# A nanobody at the helical face of a Phenylobacterium chemotaxis protein

A binder for this site on a Phenylobacterium chemotaxis protein must cover a largely helical surface on which charged and amide side chains lie among nonpolar ones. Burying the nonpolar groups is generally favorable, but each polar group stripped of water needs a new partner. Every structure and binding outcome described here is computed rather than measured.

Target sequence: MRMAQVAALAPPVLAALAAETEHAGGLCARLEELVSRLTTNAQGEVRELALSEAQTLDVLTQHLDSLTSFMRGLSDQLTHARNVDTDALLAQVPLGDLASRLRAVLHDATLIPPPPDAESGDLDLF

Starting nanobody: QVQLQESGGGLVQAGGSLRLSCAASGNNSSVYSVGWYRQAPGKEREFVAAILYSGITFYADSVKGRFTISRDNAKNTVYLQMNSLKPEDTAVYYCASLLKTYWGQGTQVTVSS

In silico complex, binder last:
């Protein structure tokens, strides 16, 4: 029962989190546009700083878009009650560094043995 | 690994035009933010133009109004359209990711007077 209840909540929670990261990505895109307009009239050192800040916002936008894509894709897979293929989802993530970090975390999670079931002990599991 | 390959350089008369291409290939080769840089003999490499993941573009003052950067995501290629070329535009042109992980080999542009 408890595991089934958690499984039923994961897709809508993931979809909600994807929507929040998508919203944050939109705010970052607006900031990138503002920085670009301010940079248009900048000169010399100020323009170099503005280009650097635009690059920082661009990386943040890629990060948020990547998280949005991954969480939405995972929510869709879980909704259809099929085997989850995180490698396929990660292949579509635009930011390669993020995809690599996520892949490492997921690999480590599959290598960690589950805690010993109390034998099935479970018995009276809690 | 991602590999970047420039093409489109050559010899052109002052006032002429060239279009450079920067094609990305290899594993995980989606085009992200790309910049064009150039290096003339005996000078340091300098920034020319960039296009961000979001599509925002930047230009060095020396090329603004003459050069245009654009991207074709379906072909994983960034273009630099170079119009009204001047002898001082003569250089080896390089494309690079703005995260600076990958660089192309460079393509020679020579503008004769």
């Amino acid at each position: 029962m408890r595991m089934a209840q958690v499984a039923a909540l994961a897709p809508p929670v993931l979809a909600a989190l994807a929507a929040e990261t998508e919203h944050a990505g939109g705010l970052c895109a607006r900031l990138e546009e503002l920085v670009s307009r301010l940079t248009t009239n900048a000169q010399g050192e100020v323009r170099e700083l503005a280009l650097s800040e635009a690059q920082t916002l661009d990386v943040l936008t890629q990060h948020l878009d990547s998280l949005t894509s991954f969480m939405r894709g995972l929510s869709d897979q879980l909704t259809h009650a099929r085997n989850v293929d995180t490698d396929a989802l990660l292949a579509q993530v635009p930011l390669g560094d993020l995809a690599s970090r996520l892949r490492a975390v997921l690999h480590d999670a599959t290598l960690i043995p589950p805690p010993p079931d109390a034998e099935s002990g479970d018995l009276d599991l809690f | 690994q991602v590999q970047l390959q420039e093409s489109g350089g050559g010899l052109v008369q002052a006032g002429g035009s060239l279009r450079l291409s920067c094609a990305a290939s290899g594993n995980n080769s989606s085009v992200y933010s790309v910049g064009w840089y150039r290096q003339a003999p005996g000078k340091e490499r300098e920034f020319v133009a960039a296009i961000l993941y979001s599509g925002i573009t930047f230009y060095a003052d020396s090329v603004k109004g003459r050069f245009t950067i654009s991207r074709d995501n379906a072909k994983n290629t960034v273009y630099l359209q170079m119009n009204s070329l001047k002898p001082e535009d003569t250089a080896v042109y390089y494309c690079a990711s703005l995260l600076k992980t990958y660089w192309g080999q460079g393509t020679q542009v020579t503008v004769s007077s």

Numbering is sequential along each chain and follows no antibody scheme. Residues belong to the binder unless labelled as the target's.

## CDR2 and the CDR1 edge

The first mutant, I56S, replaces a CDR2 isoleucine that rests against target E32 and S36. Under this swap, predicted affinity holds about steady, and the starting design is retained. Serine makes no lasting contact, while N28 settles against target G96, suggesting that the isoleucine's contribution is small or easily offset.

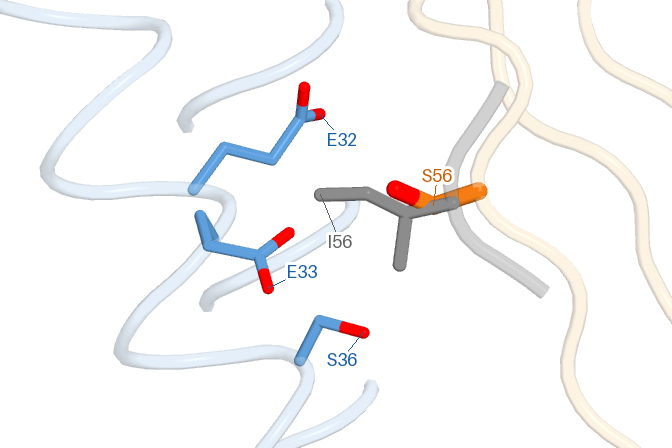
I56S beside target E32, E33 and S36, with the old side chain gray, the new one orange and target residues blue. Dashes in these pictures mark polar contacts in a single prediction; the text follows the consensus of the predictions, so the two can differ.

L52R puts a positive charge where a CDR2 leucine meets target A54 and D58. Assessed against the target, this mutant shows a loss in computed affinity. It has no reliable binding geometry, so the nearby acid apparently does not compensate for arginine's length or the cost of burying it.

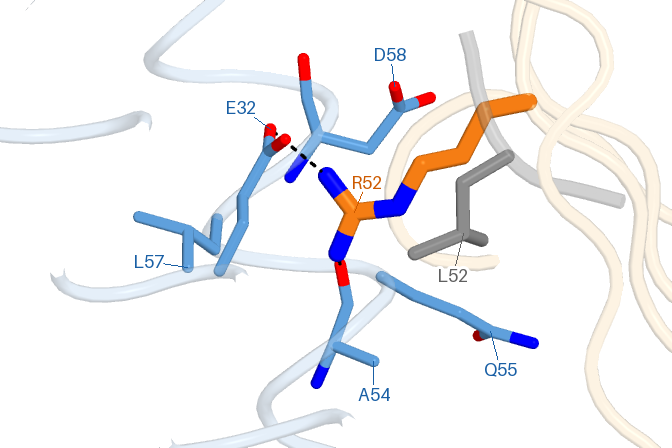
L52R near target E32, A54, Q55 and D58.

In CDR1, N28H replaces an asparagine that only grazes target V93 and G96. With this swap, the binder is expected to bind more tightly, and it becomes the best design so far. Histidine lies against target A91, and Y53 gains target P94, although L52 loses target A54. The ring may reach surface that the smaller amide cannot.

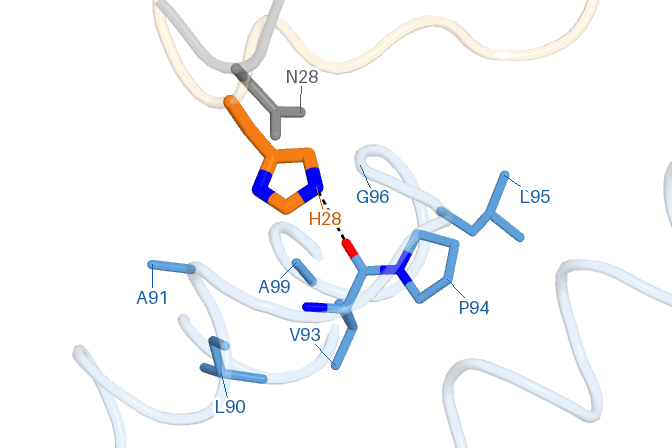
N28H among target L90, A91, V93, G96 and A99.

## Around target D58 and its flanks

S33T/L52H alters the CDR1 serine that hydrogen bonds to target D58 and Q62, together with the leucine touching that same aspartate. Once both swaps are present, affinity is predicted to be far lower than for the best design so far. The placement of the binder is uncertain, and neither swap can be blamed alone.

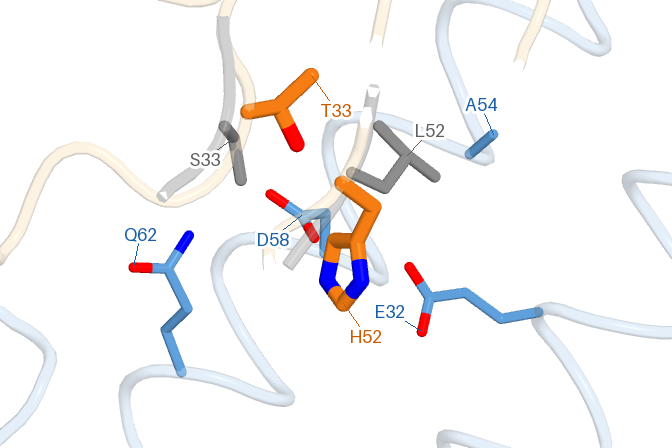
S33T/L52H laid onto the earlier design's pose, with target E32, A54, D58 and Q62.

L52R/L99F changes the leucine beside target D58 and a CDR3 leucine that contacts target V59. Under this pair, modelled affinity falls sharply, and no dependable complex emerges. Arginine is already unfavorable alone and probably contributes, while the phenylalanine's role is unresolved.

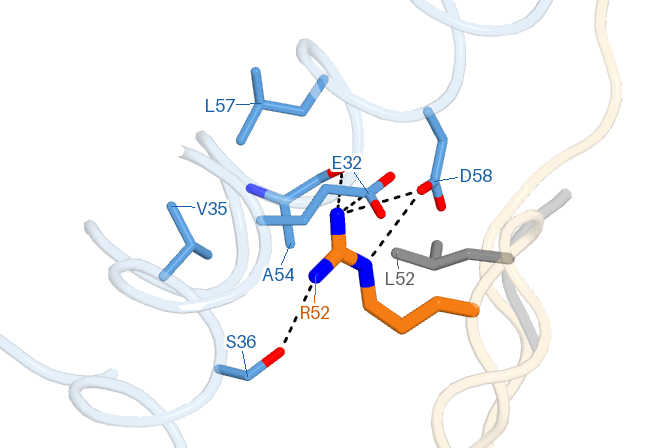
The L52R swap with target E32, S36, A54 and D58.

L52H/L98W places rings at two leucines that touch target D58, the second of which, in CDR3, also meets target Q55. This mutant registers a large loss in predicted affinity. Crowding around the aspartate is plausible, but there is no trustworthy structure to show it.

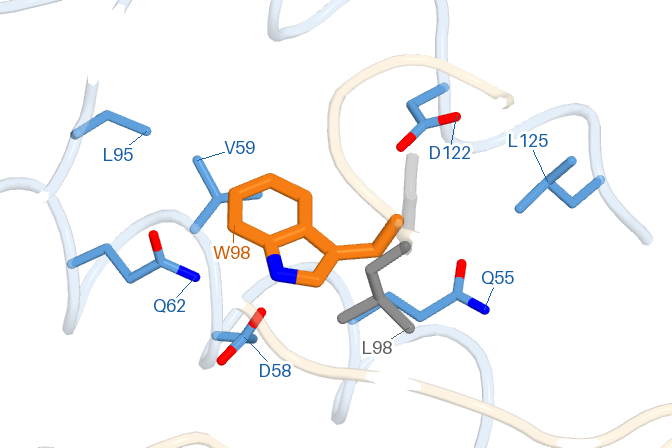
The L98W swap with target Q55, D58, V59 and Q62.

F58Y adds a hydroxyl to the CDR2 ring spanning target S36, T39, L51 and A54. The binder is expected to bind about as tightly, and the swap is not kept. Tyrosine retains all but target S36 as the binder shifts; I56 also loses that serine, and the Y59 backbone loses its hydrogen bond to target R47. The preserved ring packing may matter more than these contacts.

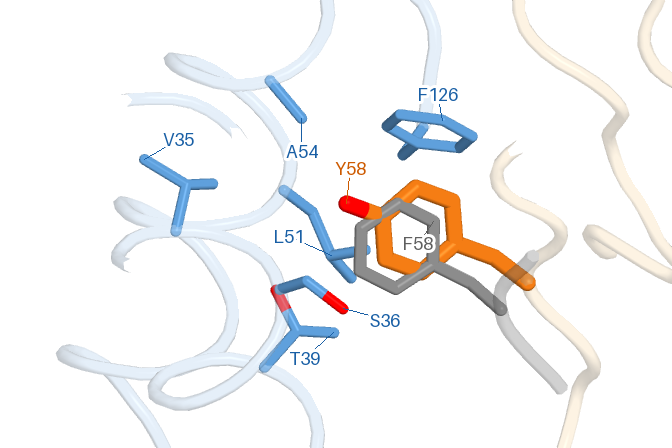
F58Y with target S36, T39, L51 and A54.

S33R/I56Y enlarges both the serine bonded to target D58 and Q62 and the isoleucine beside target E32 and S36. Once these are in the sequence, computed affinity is much lower. The binder cannot be placed with confidence. Arginine may be too long for the serine's niche, though tyrosine could also contribute.

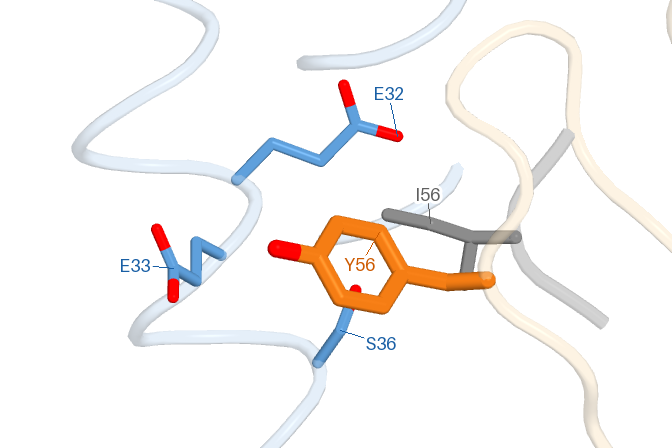
The I56Y swap beside target E32, E33 and S36.

S33H changes only that serine, the partner of target D58 and Q62. Under this swap, predicted affinity drops steeply, leaving no well-defined complex. Since histidine can also form hydrogen bonds, the likely difficulty is its size or geometry.

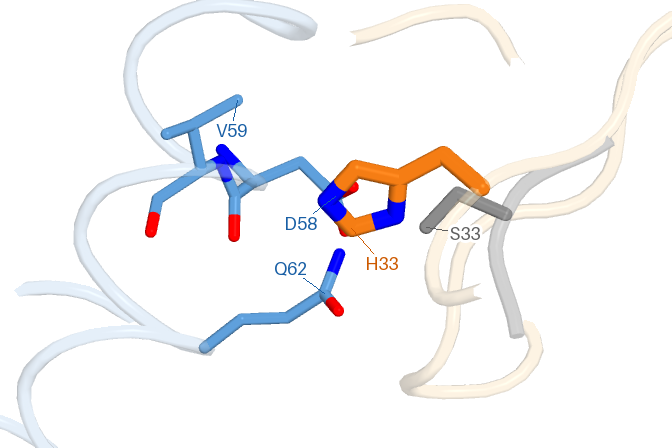
S33H laid onto the earlier design's pose, with target D58, V59 and Q62.

Y53N removes a CDR2 ring that lies across target T61, Q62, D65 and P94. This tyrosine also hydrogen bonds to target D65 and, through its backbone, to target D58. The mutant shows a large loss in modelled affinity. Its contacts are uncertain, but a short amide presumably cannot cover the same surface.

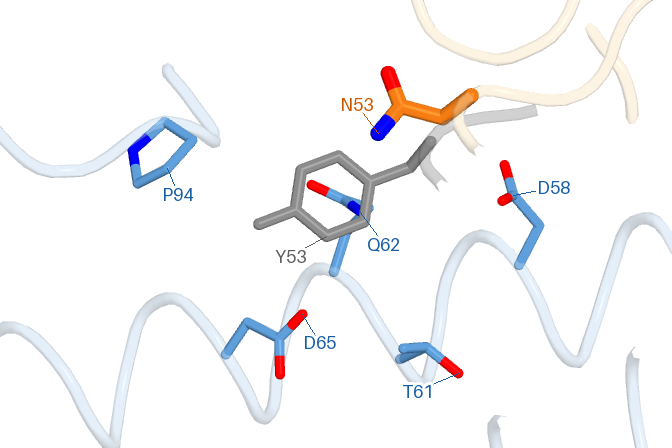
Y53N with target D58, T61, Q62, D65 and P94.

## The edge near target A91

H28I exchanges the histidine resting on target A91 for a branched hydrocarbon. With it, the binder is expected to bind less tightly, so H28 stays. No reliable arrangement is found, and the result suggests that histidine offers a shape or polarity that nonpolar bulk does not.

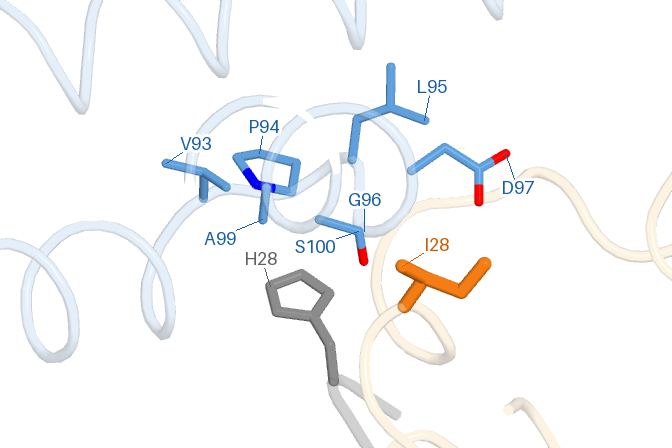
H28I laid onto the earlier design's pose, near target V93, P94, G96 and A99.

## CDR2 and the surface around target Q55

A50L lengthens a CDR2 alanine that has no persistent target contact. Once leucine is in place, predicted affinity is higher, and A50L joins N28H in the best design so far. The new side chain reaches target Q55, while L98 gains target V59. Leucine probably fills space that alanine leaves empty.

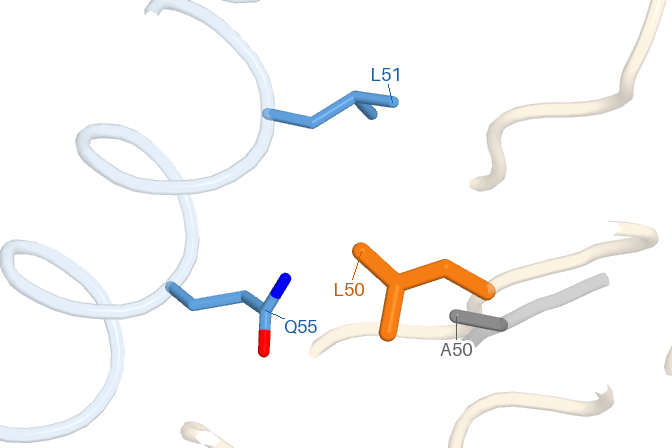
A50L with target L51 and Q55.

G55A adds a methyl group to a CDR2 glycine that does not steadily engage the target. Under this swap, computed affinity is essentially unchanged, and glycine is kept. Alanine finds no partner either, consistent with a position outside the contact surface.

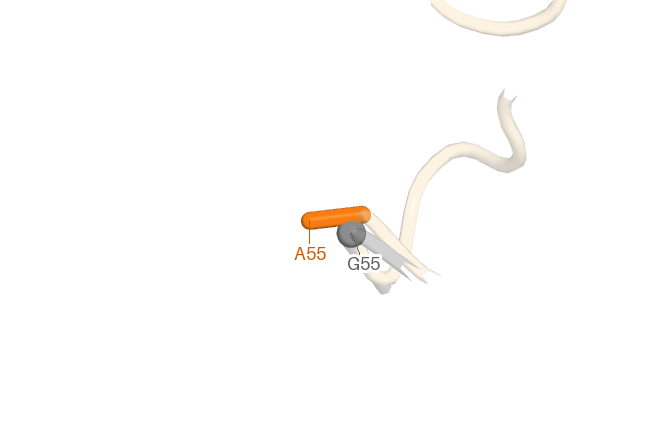
G55A, with no target residue close enough to be drawn.

T57I/L99F changes a CDR2 threonine without stable target contacts and the CDR3 leucine that touches target Q55 and V59, its backbone hydrogen bonded to that glutamine. This mutant shows a large gain in predicted affinity and becomes the best design so far. Phenylalanine keeps the backbone bond and lies against target Q55 and T56, while L98 loses target V59 and I57 remains unengaged. The ring may fit this helix better, but isoleucine could help indirectly by stabilizing the binder, so the credit belongs to the pair.

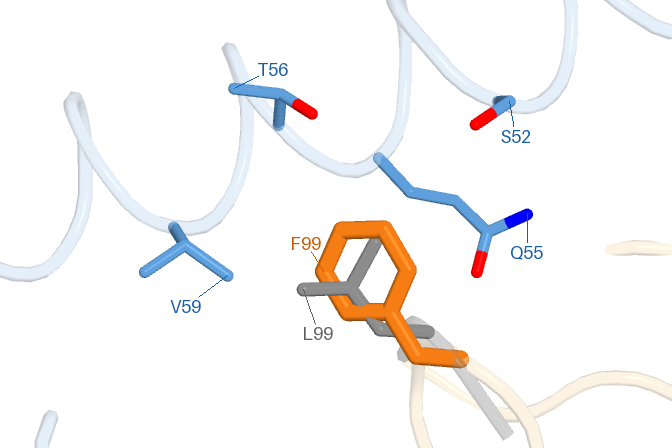
The L99F swap with target S52, Q55, T56 and V59.

## The polar center at target D58 and Q62

S33L substitutes a hydrocarbon for the hydroxyl bonded to target D58 and Q62. With it, the binder is expected to bind far less tightly. Leucine makes no lasting contact, Y32 leaves target P94, and L98 leaves target D58. As with histidine, a larger residue seems unable to replace serine's closely fitted hydrogen bonds.

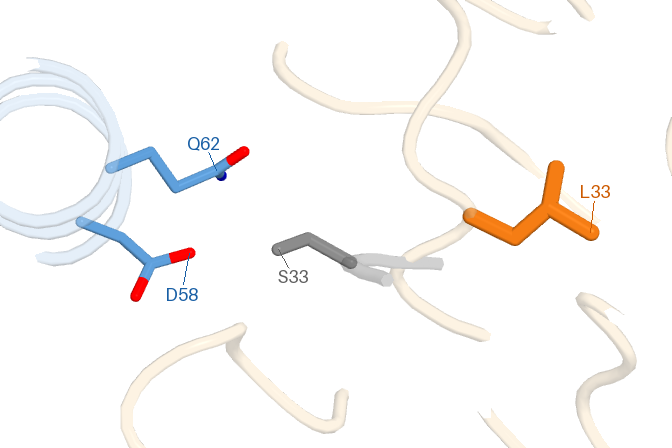
S33L with target D58 and Q62.

L52F/L98G enlarges the leucine against target A54 and D58 and removes the side chain against target Q55 and D58. Once both are present, modelled affinity is far lower. Phenylalanine keeps the same partners, and the glycine backbone bonds to target Q55, but the binder shifts. Y32 moves from target P94 to target V59 and L95, S54 gains a hydrogen bond to target D58, and S33 loses its bonds to target D58 and Q62. That loss may explain the outcome, although either swap could cause it.

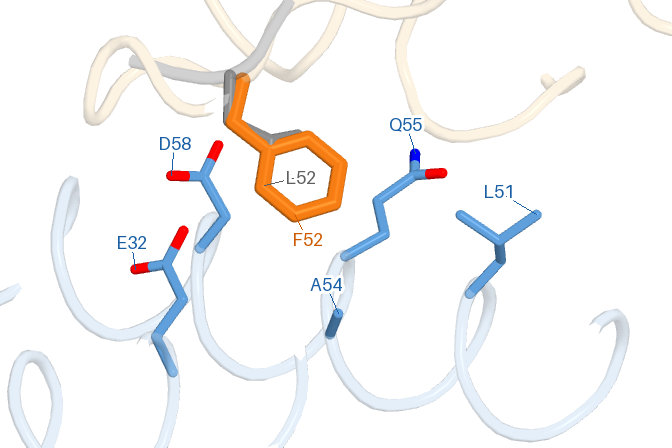
The L52F swap with target L51, A54, Q55 and D58.

Y53S shortens the tyrosine that covers target T61, Q62, D65 and P94. Under this swap, predicted affinity goes down greatly. Serine keeps the backbone bond to target D58 and adds hydrogen bonds to target D58 and Q62, but loses target T61, D65 and P94. S33 gives up its bond to target Q62, while L52 gains target E32 and F99 gains target V59. These new contacts apparently cannot replace the ring's reach.

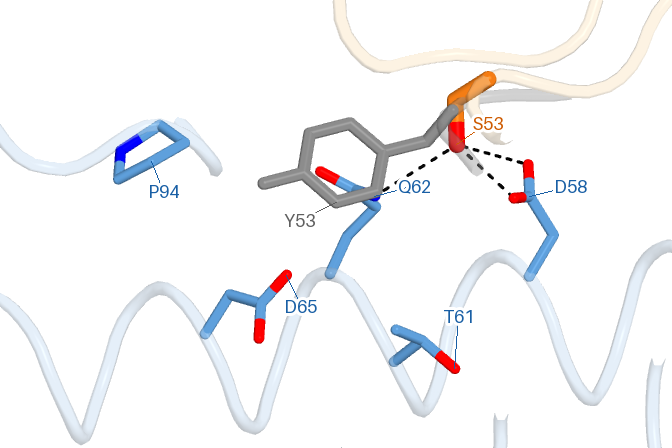
Y53S with target D58, T61, Q62, D65 and P94.

## The interface as a whole

The best design overall carries N28H/A50L/T57I/L99F. Its interface is confidently modelled, and its predicted binding is far better than that of the starting nanobody.

Final sequence: QVQLQESGGGLVQAGGSLRLSCAASGNHSSVYSVGWYRQAPGKEREFVALILYSGIIFYADSVKGRFTISRDNAKNTVYLQMNSLKPEDTAVYYCASLFKTYWGQGTQVTVSS

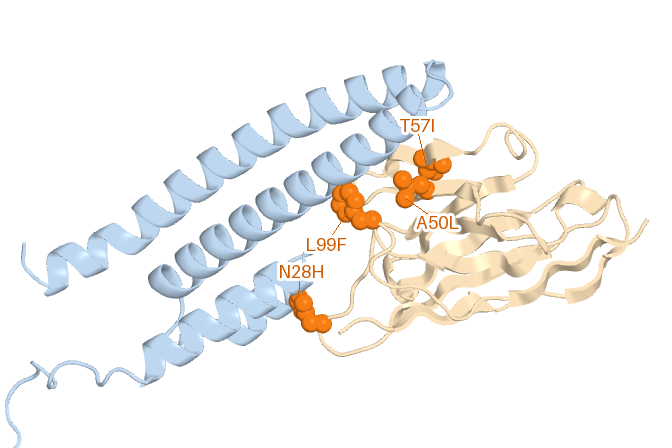
The final complex, with the target pale blue, the binder pale orange and side chains that differ from the start as orange spheres.

The predictions favor a small hydrogen-bonding serine at binder position 33, facing target D58 and Q62, and a tyrosine at 53 that extends to target D65 and P94. Around this center they favor leucines at 50, 52 and 98, covering target A54, Q55 and D58, although the evidence for 98 comes only from paired swaps. Phenylalanine at 99 is favored together with isoleucine at 57. Toward the edges, either phenylalanine or tyrosine serves at 58, and histidine suits 28, where in the final model it bonds to the backbone of target L90 and touches target A91, G96 and A99.

The same predictions argue against bulky residues at 33, small ones at 53, arginine at 52 and isoleucine at 28. They favor leaving the polar center intact and extending contact around it.